Minibinder variants against a bacterial DUF4625 protein

The site on this bacterial DUF4625 domain-containing protein is largely polar. Its strands and loops present amides, acids and histidines, with few hydrophobic side chains among them, so a binder has to make up for the water it displaces. All structures and binding effects described here are predicted by computation, and none has been measured.

Target sequence: MIRVANKAVFSLLALLSLAACSGENEEEKDMEKPVITDAGITANPIDCQVYRRGDVIPFQYVFQDNKALGSYNIEIHNNFDHHTHGTSATDCPLDAKKAPVKAWVYNQDFSIPAGTKTFTGRQDIRIPADIDAGDYHFMIRLTDATGWQELKAMSIKIVE

Starting binder sequence: QQDQDQYYYYEDEDRGYYIYYFPQNNRFILYFDGEFYNFRARGDRLYAYDDDGRPYEYDVDLRDPMEEYERFVDRYYVDQ

Modelled complex:
């Protein structure tokens, strides 16, 4: 039996579900993705950033949208198998491939005040001291008030 | 040290995937075939995004943890 993965089952319904109180038609210009930038700050992480186990990542980025921001998600997962996320900009040296034993996984959502067009997201993210050292991906998912998302994927390294 | 172990983990070695479910923010991460996927659960739906940042959803008819996410993975990724 052949089954096809369907990623777009209710895309229009998802937009309505996320922004049901905002009205459907006044936002057709809001199909632009929000922006993740470093305007006026020193961004962290930067691509190829190195941390040690037990460090605190002093996360910060500037978020912008032409109408209103919604929320952001930070996800961190191992890259011990050297996969990609469609971001081919990184030339970071990677350690040899390995199987995870106790790889770190982090996945947290953060709100942005309603009606905000520019927001500096700051979070102190603690790296556990007892996880596998190695190469990781740091993923920022920024969603605007109409449900459109920008992804920024970075390579980081966590050492002993 | 930080002990933020706030997720459920399931690995299906025979089917070649593992999943993480984060109940605090209703996020579900799938690792399958060398790729990580991040889904947001809200009510009876899982939400994902395409490369242009456009949202789409799966009607998964669930409100519950791991077992329904395992069925979702089997249906849409493994058994295709």
């Amino acid at each position: 039996m052949i089954r096809v993965a369907n990623k777009a089952v209710f895309s229009l319904l998802a937009l309505l579900s996320l922004a049901a109180c905002s009205g459907e038609n006044e936002e057709e210009k809001d199909m632009e993705k929000p922006v993740i930038t470093d305007a006026g700050i020193t961004a962290n992480p930067i691509d190829c950033q190195v941390y040690r186990r037990g460090d605190v990542i002093p996360f910060q980025y500037v978020f912008q949208d032409n109408k209103a921001l919604g929320s952001y998600n930070i996800e961190i997962h191992n890259n011990f198998d050297h996969h990609t996320h469609g971001t081919s900009a990184t030339d970071c040296p990677l350690d040899a491939k390995k199987a995870p034993v106790k790889a770190w996984v982090y996945n947290q959502d953060f709100s942005i005040p309603a009606g905000t067009k520019t927001f500096t997201g700051r979070q102190d993210i603690r790296i556990p001291a007892d996880i596998d050292a190695g190469d990781y991906h740091f993923m920022i998912r920024l969603t605007d008030a109409t449900g459109w998302q920008e992804l920024k994927a970075m390579s980081i390294k966590i050492v002993e | 040290q930080q002990d933020q172990d706030q997720y459920y983990y399931y690995e299906d070695e025979d089917r070649g995937y593992y999943i993480y479910y984060f109940p605090q923010n209703n996020r579900f991460i799938l690792y399958f075939d060398g790729e990580f996927y991040n889904f947001r659960a809200r009510g009876d739906r899982l939400y994902a995004y395409d490369d242009d940042g456009r949202p789409y959803e799966y009607d998964v008819d669930l409100r519950d943890p791991m077992e329904e996410y395992e069925r979702f993975v089997d249906r849409y990724y493994v058994d295709q």

The 80-residue binder meets the site mainly through its strands. Its Y20 and F22 cover target V105, its R27 forms a salt bridge with target D109, and its F36 rests on target H77 and H83. Binder residues 49 and 53 to 55 lie along target G147 to Q149. Every substitution is made in the parent, meaning the best binder so far.

Trial 1. N38I is predicted to diminish binding greatly, and the parent stays. In strand 4, binder N38 hydrogen-bonds to target E75 and lies against target R141. The variant cannot be placed reliably, so its contacts are unknown. Isoleucine cannot form that hydrogen bond, and its branching close to the backbone may also fit poorly.

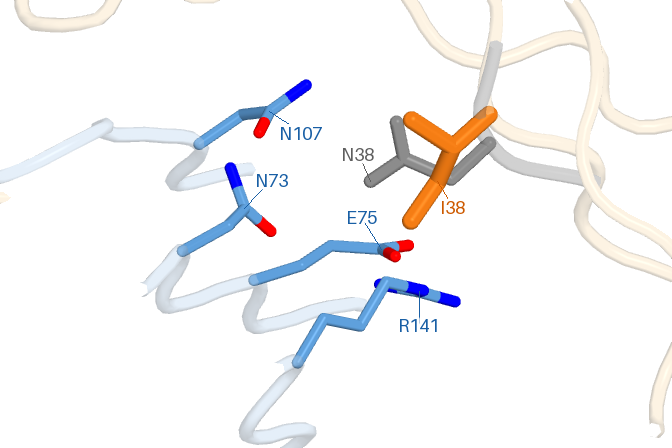
N38I laid onto the parent's pose, with the old side chain gray, the new one orange, and target N73, E75, N107 and R141 blue. Throughout, dashed lines are the polar contacts of just the one model drawn; the description keeps to bonds found in a majority of the models.

Trial 2. Y49H is predicted to boost binding and is carried forward. The tyrosine in strand 5 simply rests against target Q149. With a shift in pose, histidine keeps that contact and adds hydrogen bonds to Q149 and the backbone of target G147. The smaller ring probably places its nitrogens where these polar groups can reach them.

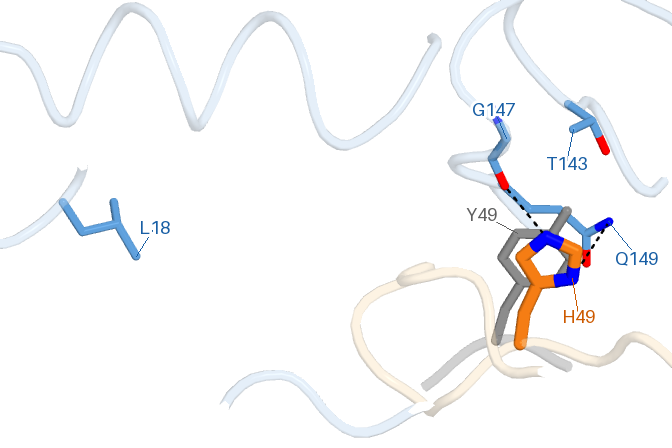
Y49H with target L18, T143, G147 and Q149.

Trial 3. F32Y is level with the parent by the score and is not kept. Neither ring at this strand 3 position has a lasting contact with the target. The pose shifts, and binder N38 gains packing against target E75 and a hydrogen bond to target N107, to no evident advantage.

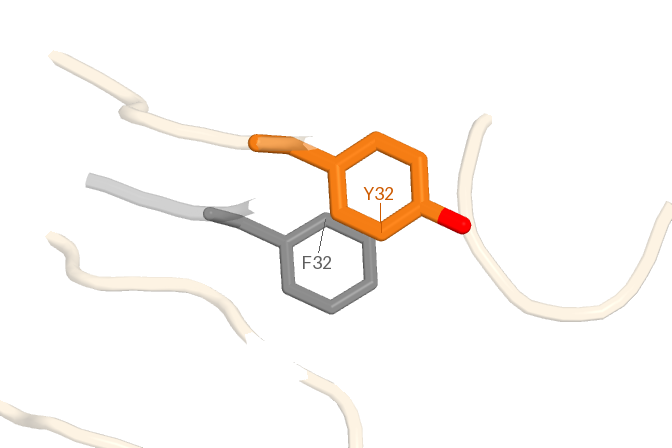
F32Y, with no target residue near enough to draw.

Trial 4. D59K leaves predicted binding about the same, so the parent stands. Although the pose moves, neither side chain at this strand 6 position engages the target, which may be why the charge reversal is tolerated.

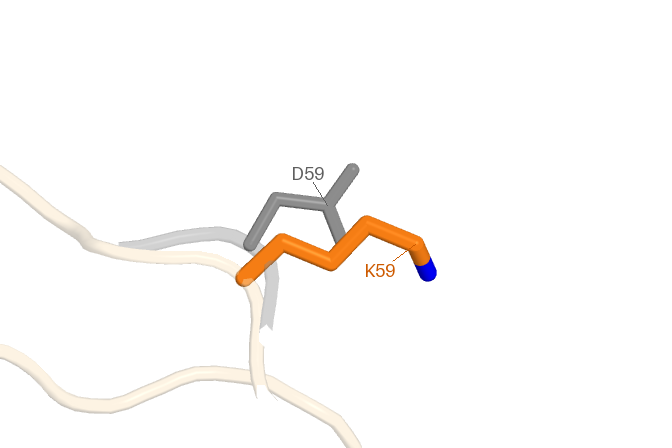
D59K, with the old binder laid onto the new pose and no target residue in range.

Trial 5. D5N and I29L together are superior by the score, and both enter the parent. Binder D5, in a loop, has no stable contact. N5 hydrogen-bonds to the backbone of target V105 and N107 and to Q108, and packs against Y106 and Q108. Unlike aspartate, its amide can donate hydrogen bonds as well as accept them, which plausibly suits exposed backbone. In strand 3, L29 keeps the isoleucine's contact with target E75 but loses that with N107. As the pose shifts, new hydrogen bonds also join the binder's Q4 backbone to target Q108, binder N25 to the target's D109 backbone, and binder N38 to target N73. Neither substitution is tested alone, so the gain belongs to the pair.

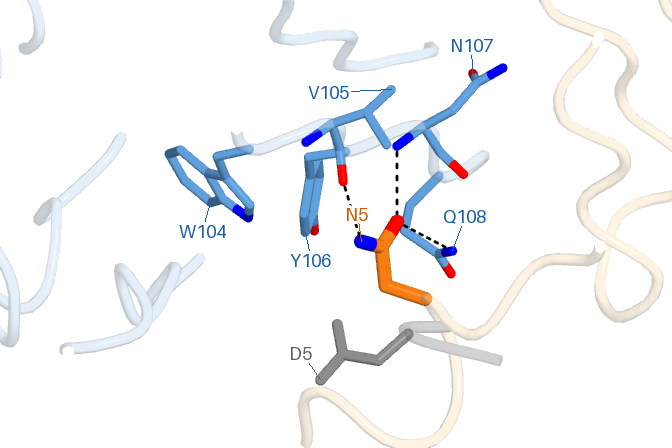
D5N beside target W104 to Q108, with the old binder laid onto the new pose.

Trial 6. D52E with E68Q makes little difference to the score, and neither is retained. The pose shifts, but either acid at loop position 52 only grazes target K33 and W148. Position 68, in the helix, has no steady partner before or after.

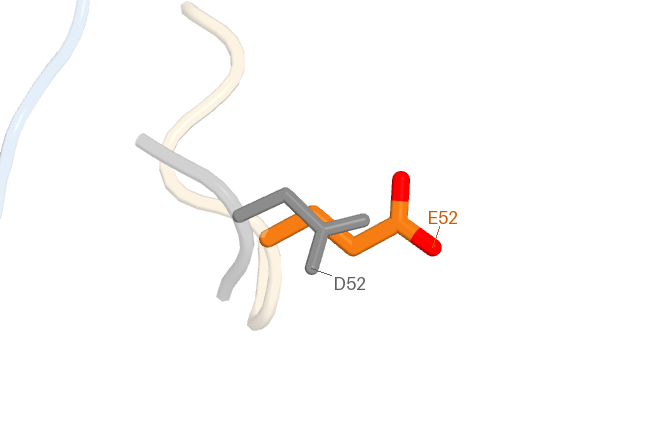
D52E, with no target residue close enough to show.

Trial 7. Y37Q is neutral by the score and is set aside. Neither residue at this strand 4 position holds a target contact. In the altered pose, binder N25 gains hydrogen bonds to target Q108 and the N107 backbone, and it packs against Q108 while binder N5 ceases to.

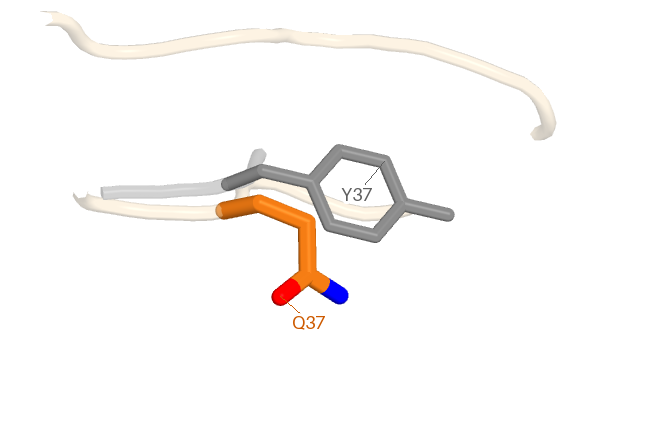
Y37Q, with no target residue within drawing distance.

Trial 8. Q2N scores about the same as the parent, which remains in place. Shortening this loop amide comes with a change in pose, but neither form settles against the target.

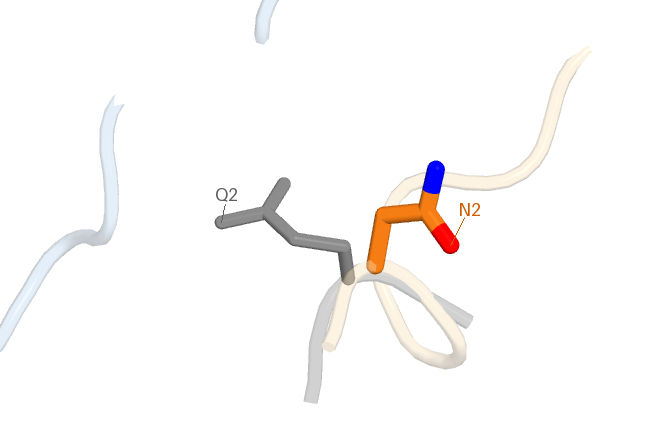
Q2N, with the old binder laid onto the new pose and no target residue nearby.

Trial 9. L29Y is inferior by the score, so leucine stays. Tyrosine preserves the contact with target E75 and adds packing and a hydrogen bond to target H77. However, the pose shifts, binder N38 loses its hydrogen bond to E75, and binder N5 no longer packs against target Q108. The bulky ring seems to cost more elsewhere than it gains locally.

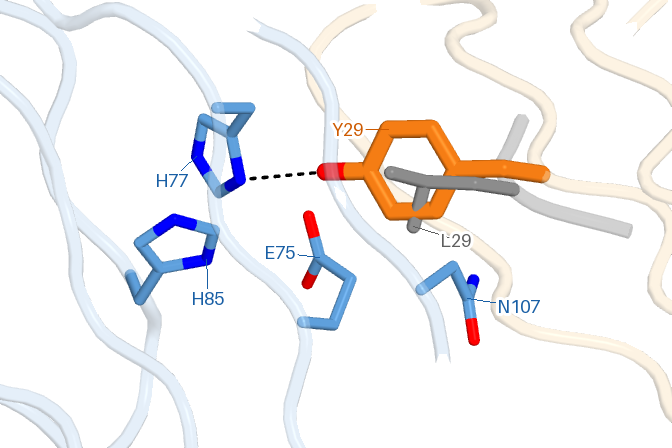
L29Y among target E75, H77, H85 and N107, with the old binder laid onto the new pose.

Trial 10. Y7F has no clear effect on predicted binding and is not adopted. Either ring in this loop lies against target V105 despite a shift in pose, suggesting that the hydroxyl contributes little.

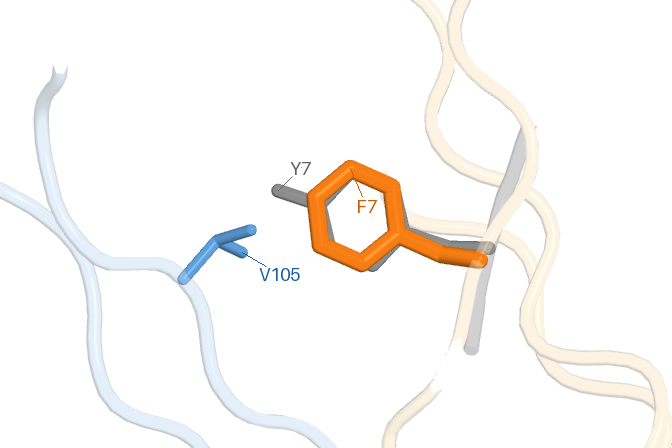
Y7F beside target V105, with the old binder laid onto the new pose.

Trial 11. D14L roughly ties with the parent and is dropped. The loop aspartate has no persistent contact, and leucine only brushes target N6, outside the main site. The pose moves, and binder N5 loses its packing against target Q108.

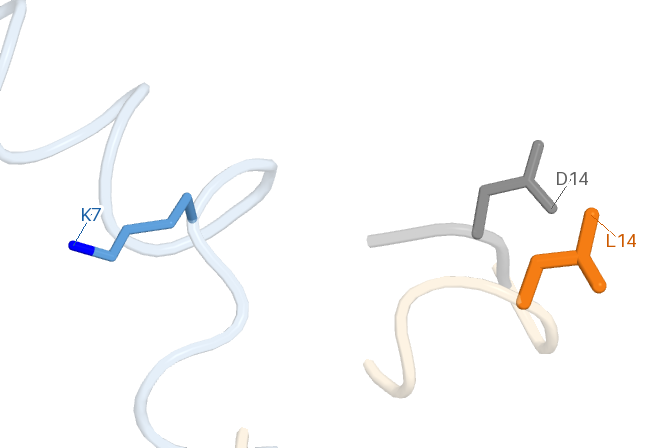
D14L with target K7.

Trial 12. N38L with Y77F leaves the score about where it was, and the parent is kept. By now binder N38 hydrogen-bonds to target N73, E75 and N107, whereas leucine retains only the packing against target R141. In the helix, F77 lightly touches target F10, where Y77 has no regular contact. In the shifted pose, binder N25 trades its bond to the target's D109 backbone for bonds to N107 and D109, and binder N5 loses hold of target Q108. The hydrogen bonds at position 38 thus appear dispensable in this setting, though the rearrangement or Y77F could mask a cost.

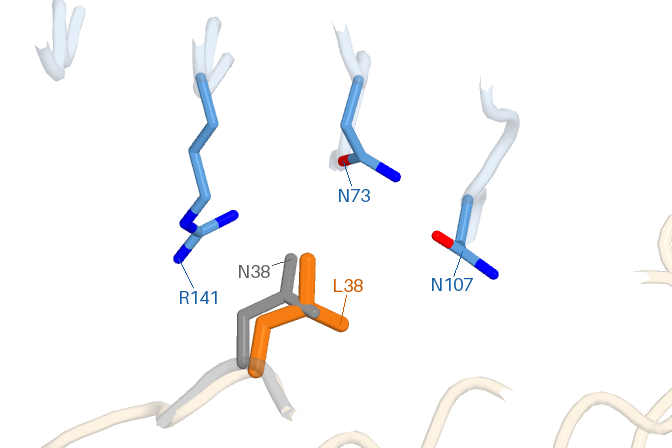
N38L with target N73, N107 and R141, the old binder laid onto the new pose.

Trial 13. Y69F is predicted to boost binding, and the variant becomes the parent. Neither residue at this helix position makes steady contact with the target. The pose shifts, but the contacts do not explain the gain.

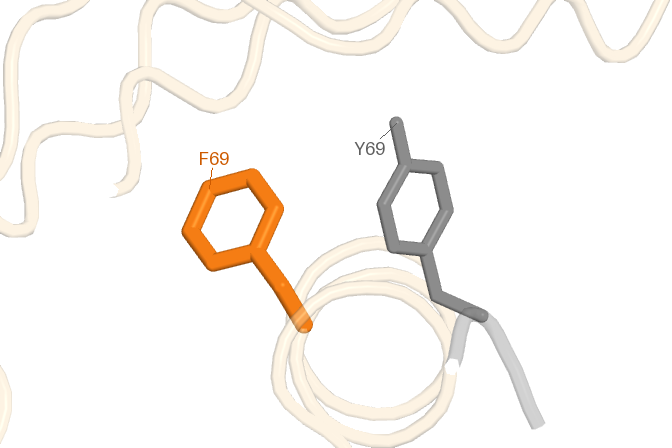
Y69F, with the old binder laid onto the new pose and no target residue close enough to draw.

Trial 14. E35K brings no appreciable change in predicted binding and is left out. The glutamate in strand 4 only skims target T84, and lysine finds no lasting partner, so little seems to depend on this charge.

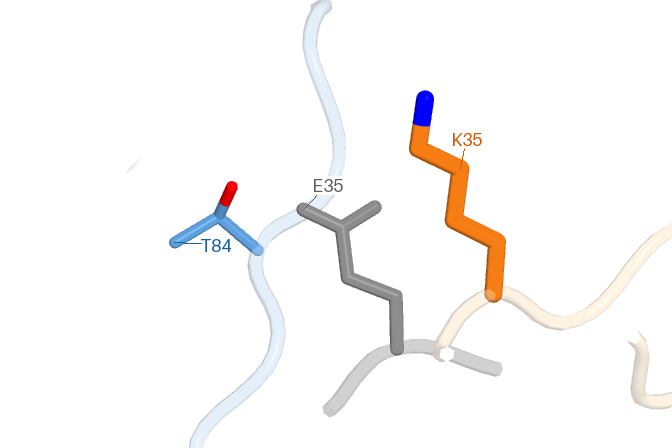
E35K with target T84.

Trial 15. N38D is predicted to diminish binding, and asparagine is retained. Aspartate still lies against target R141 but loses the hydrogen bonds to target N73, E75 and N107. Since leucine also loses them in trial 12 without a net penalty, the likelier cause is a negative charge beside E75. The pose also changes: binder N5 loses its bond to the target's V105 backbone, and binder F22 and R27 come away from target Y106 and N107, respectively. New contacts from binder Q1 to target R126 and from binder N25 to target N107 and D109 do not compensate.

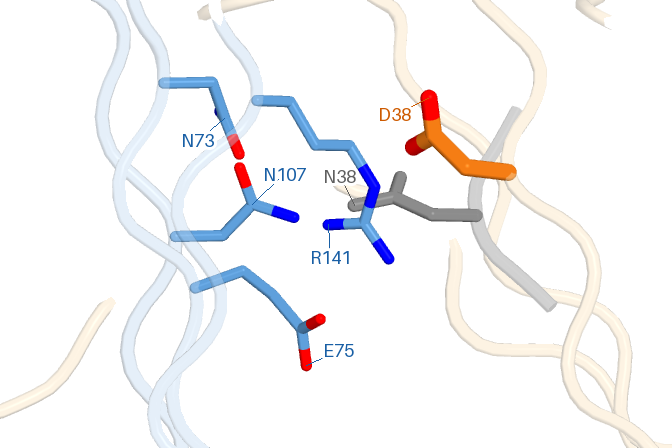
N38D with target N73, E75, N107 and R141.

Trial 16. R42Q is on a par with the parent and is not taken up. It removes a positive charge from strand 4, at a position where neither side chain consistently reaches the target.

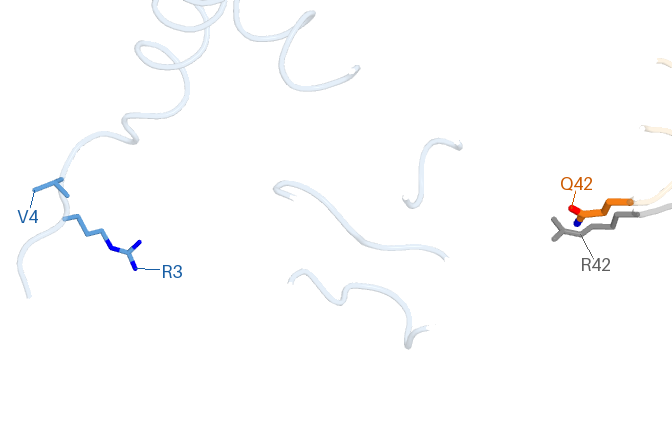
R42Q with target R3 and V4.

Trial 17. Y56D leaves predicted binding essentially unchanged, and the parent holds. Replacing a ring with an acid is a large chemical change, but this strand 6 position has no stable target contact in either form.

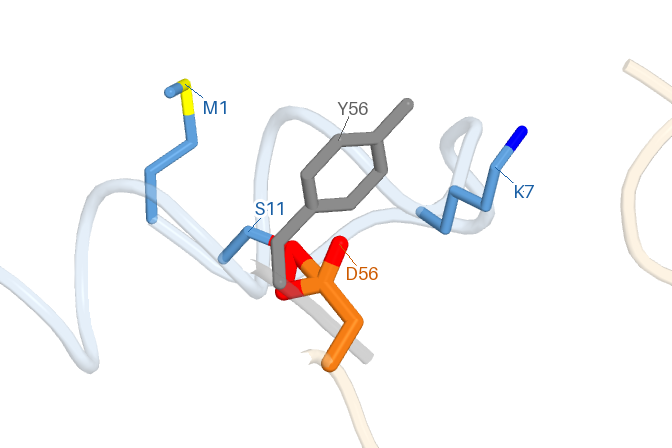
Y56D with target M1, K7 and S11.

The best design overall is that of trial 13, carrying D5N, I29L, Y49H and Y69F. It is far superior to the start by the score, and its interface is predicted with confidence.

Final binder sequence: QQDQNQYYYYEDEDRGYYIYYFPQNNRFLLYFDGEFYNFRARGDRLYAHDDDGRPYEYDVDLRDPMEEFERFVDRYYVDQ

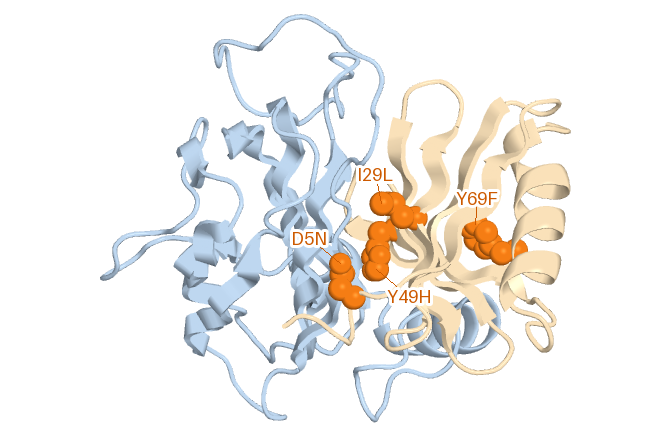
The final complex, with the target pale blue, the binder pale orange, and side chains that differ from the start as orange spheres.

The predictions favor compact side chains that can donate and accept hydrogen bonds at the polar parts of this target. These are histidine at binder position 49 for target G147 and Q149, asparagine at 38 for target N73, E75 and N107, and asparagine at 5 for target V105 to Q108, the last supported only together with leucine at 29. They also favor phenylalanine at 69, for no reason visible in the contacts.

Around these positions, the modelled interface sets binder aromatics 7, 20 and 22 on target V105, binder F36 on target H77 and H83, and binder R27 and R40 against target D109. Binder Y31 bonds to target D81, and binder G53 pairs backbones with target Q149 while binder R54 and P55 cover target W148. Of these, only position 7 is varied, and it accepts either tyrosine or phenylalanine. The predictions argue against aspartate or isoleucine at 38 and a ring as bulky as tyrosine at 29, and they show little return from changing charges outside the interface.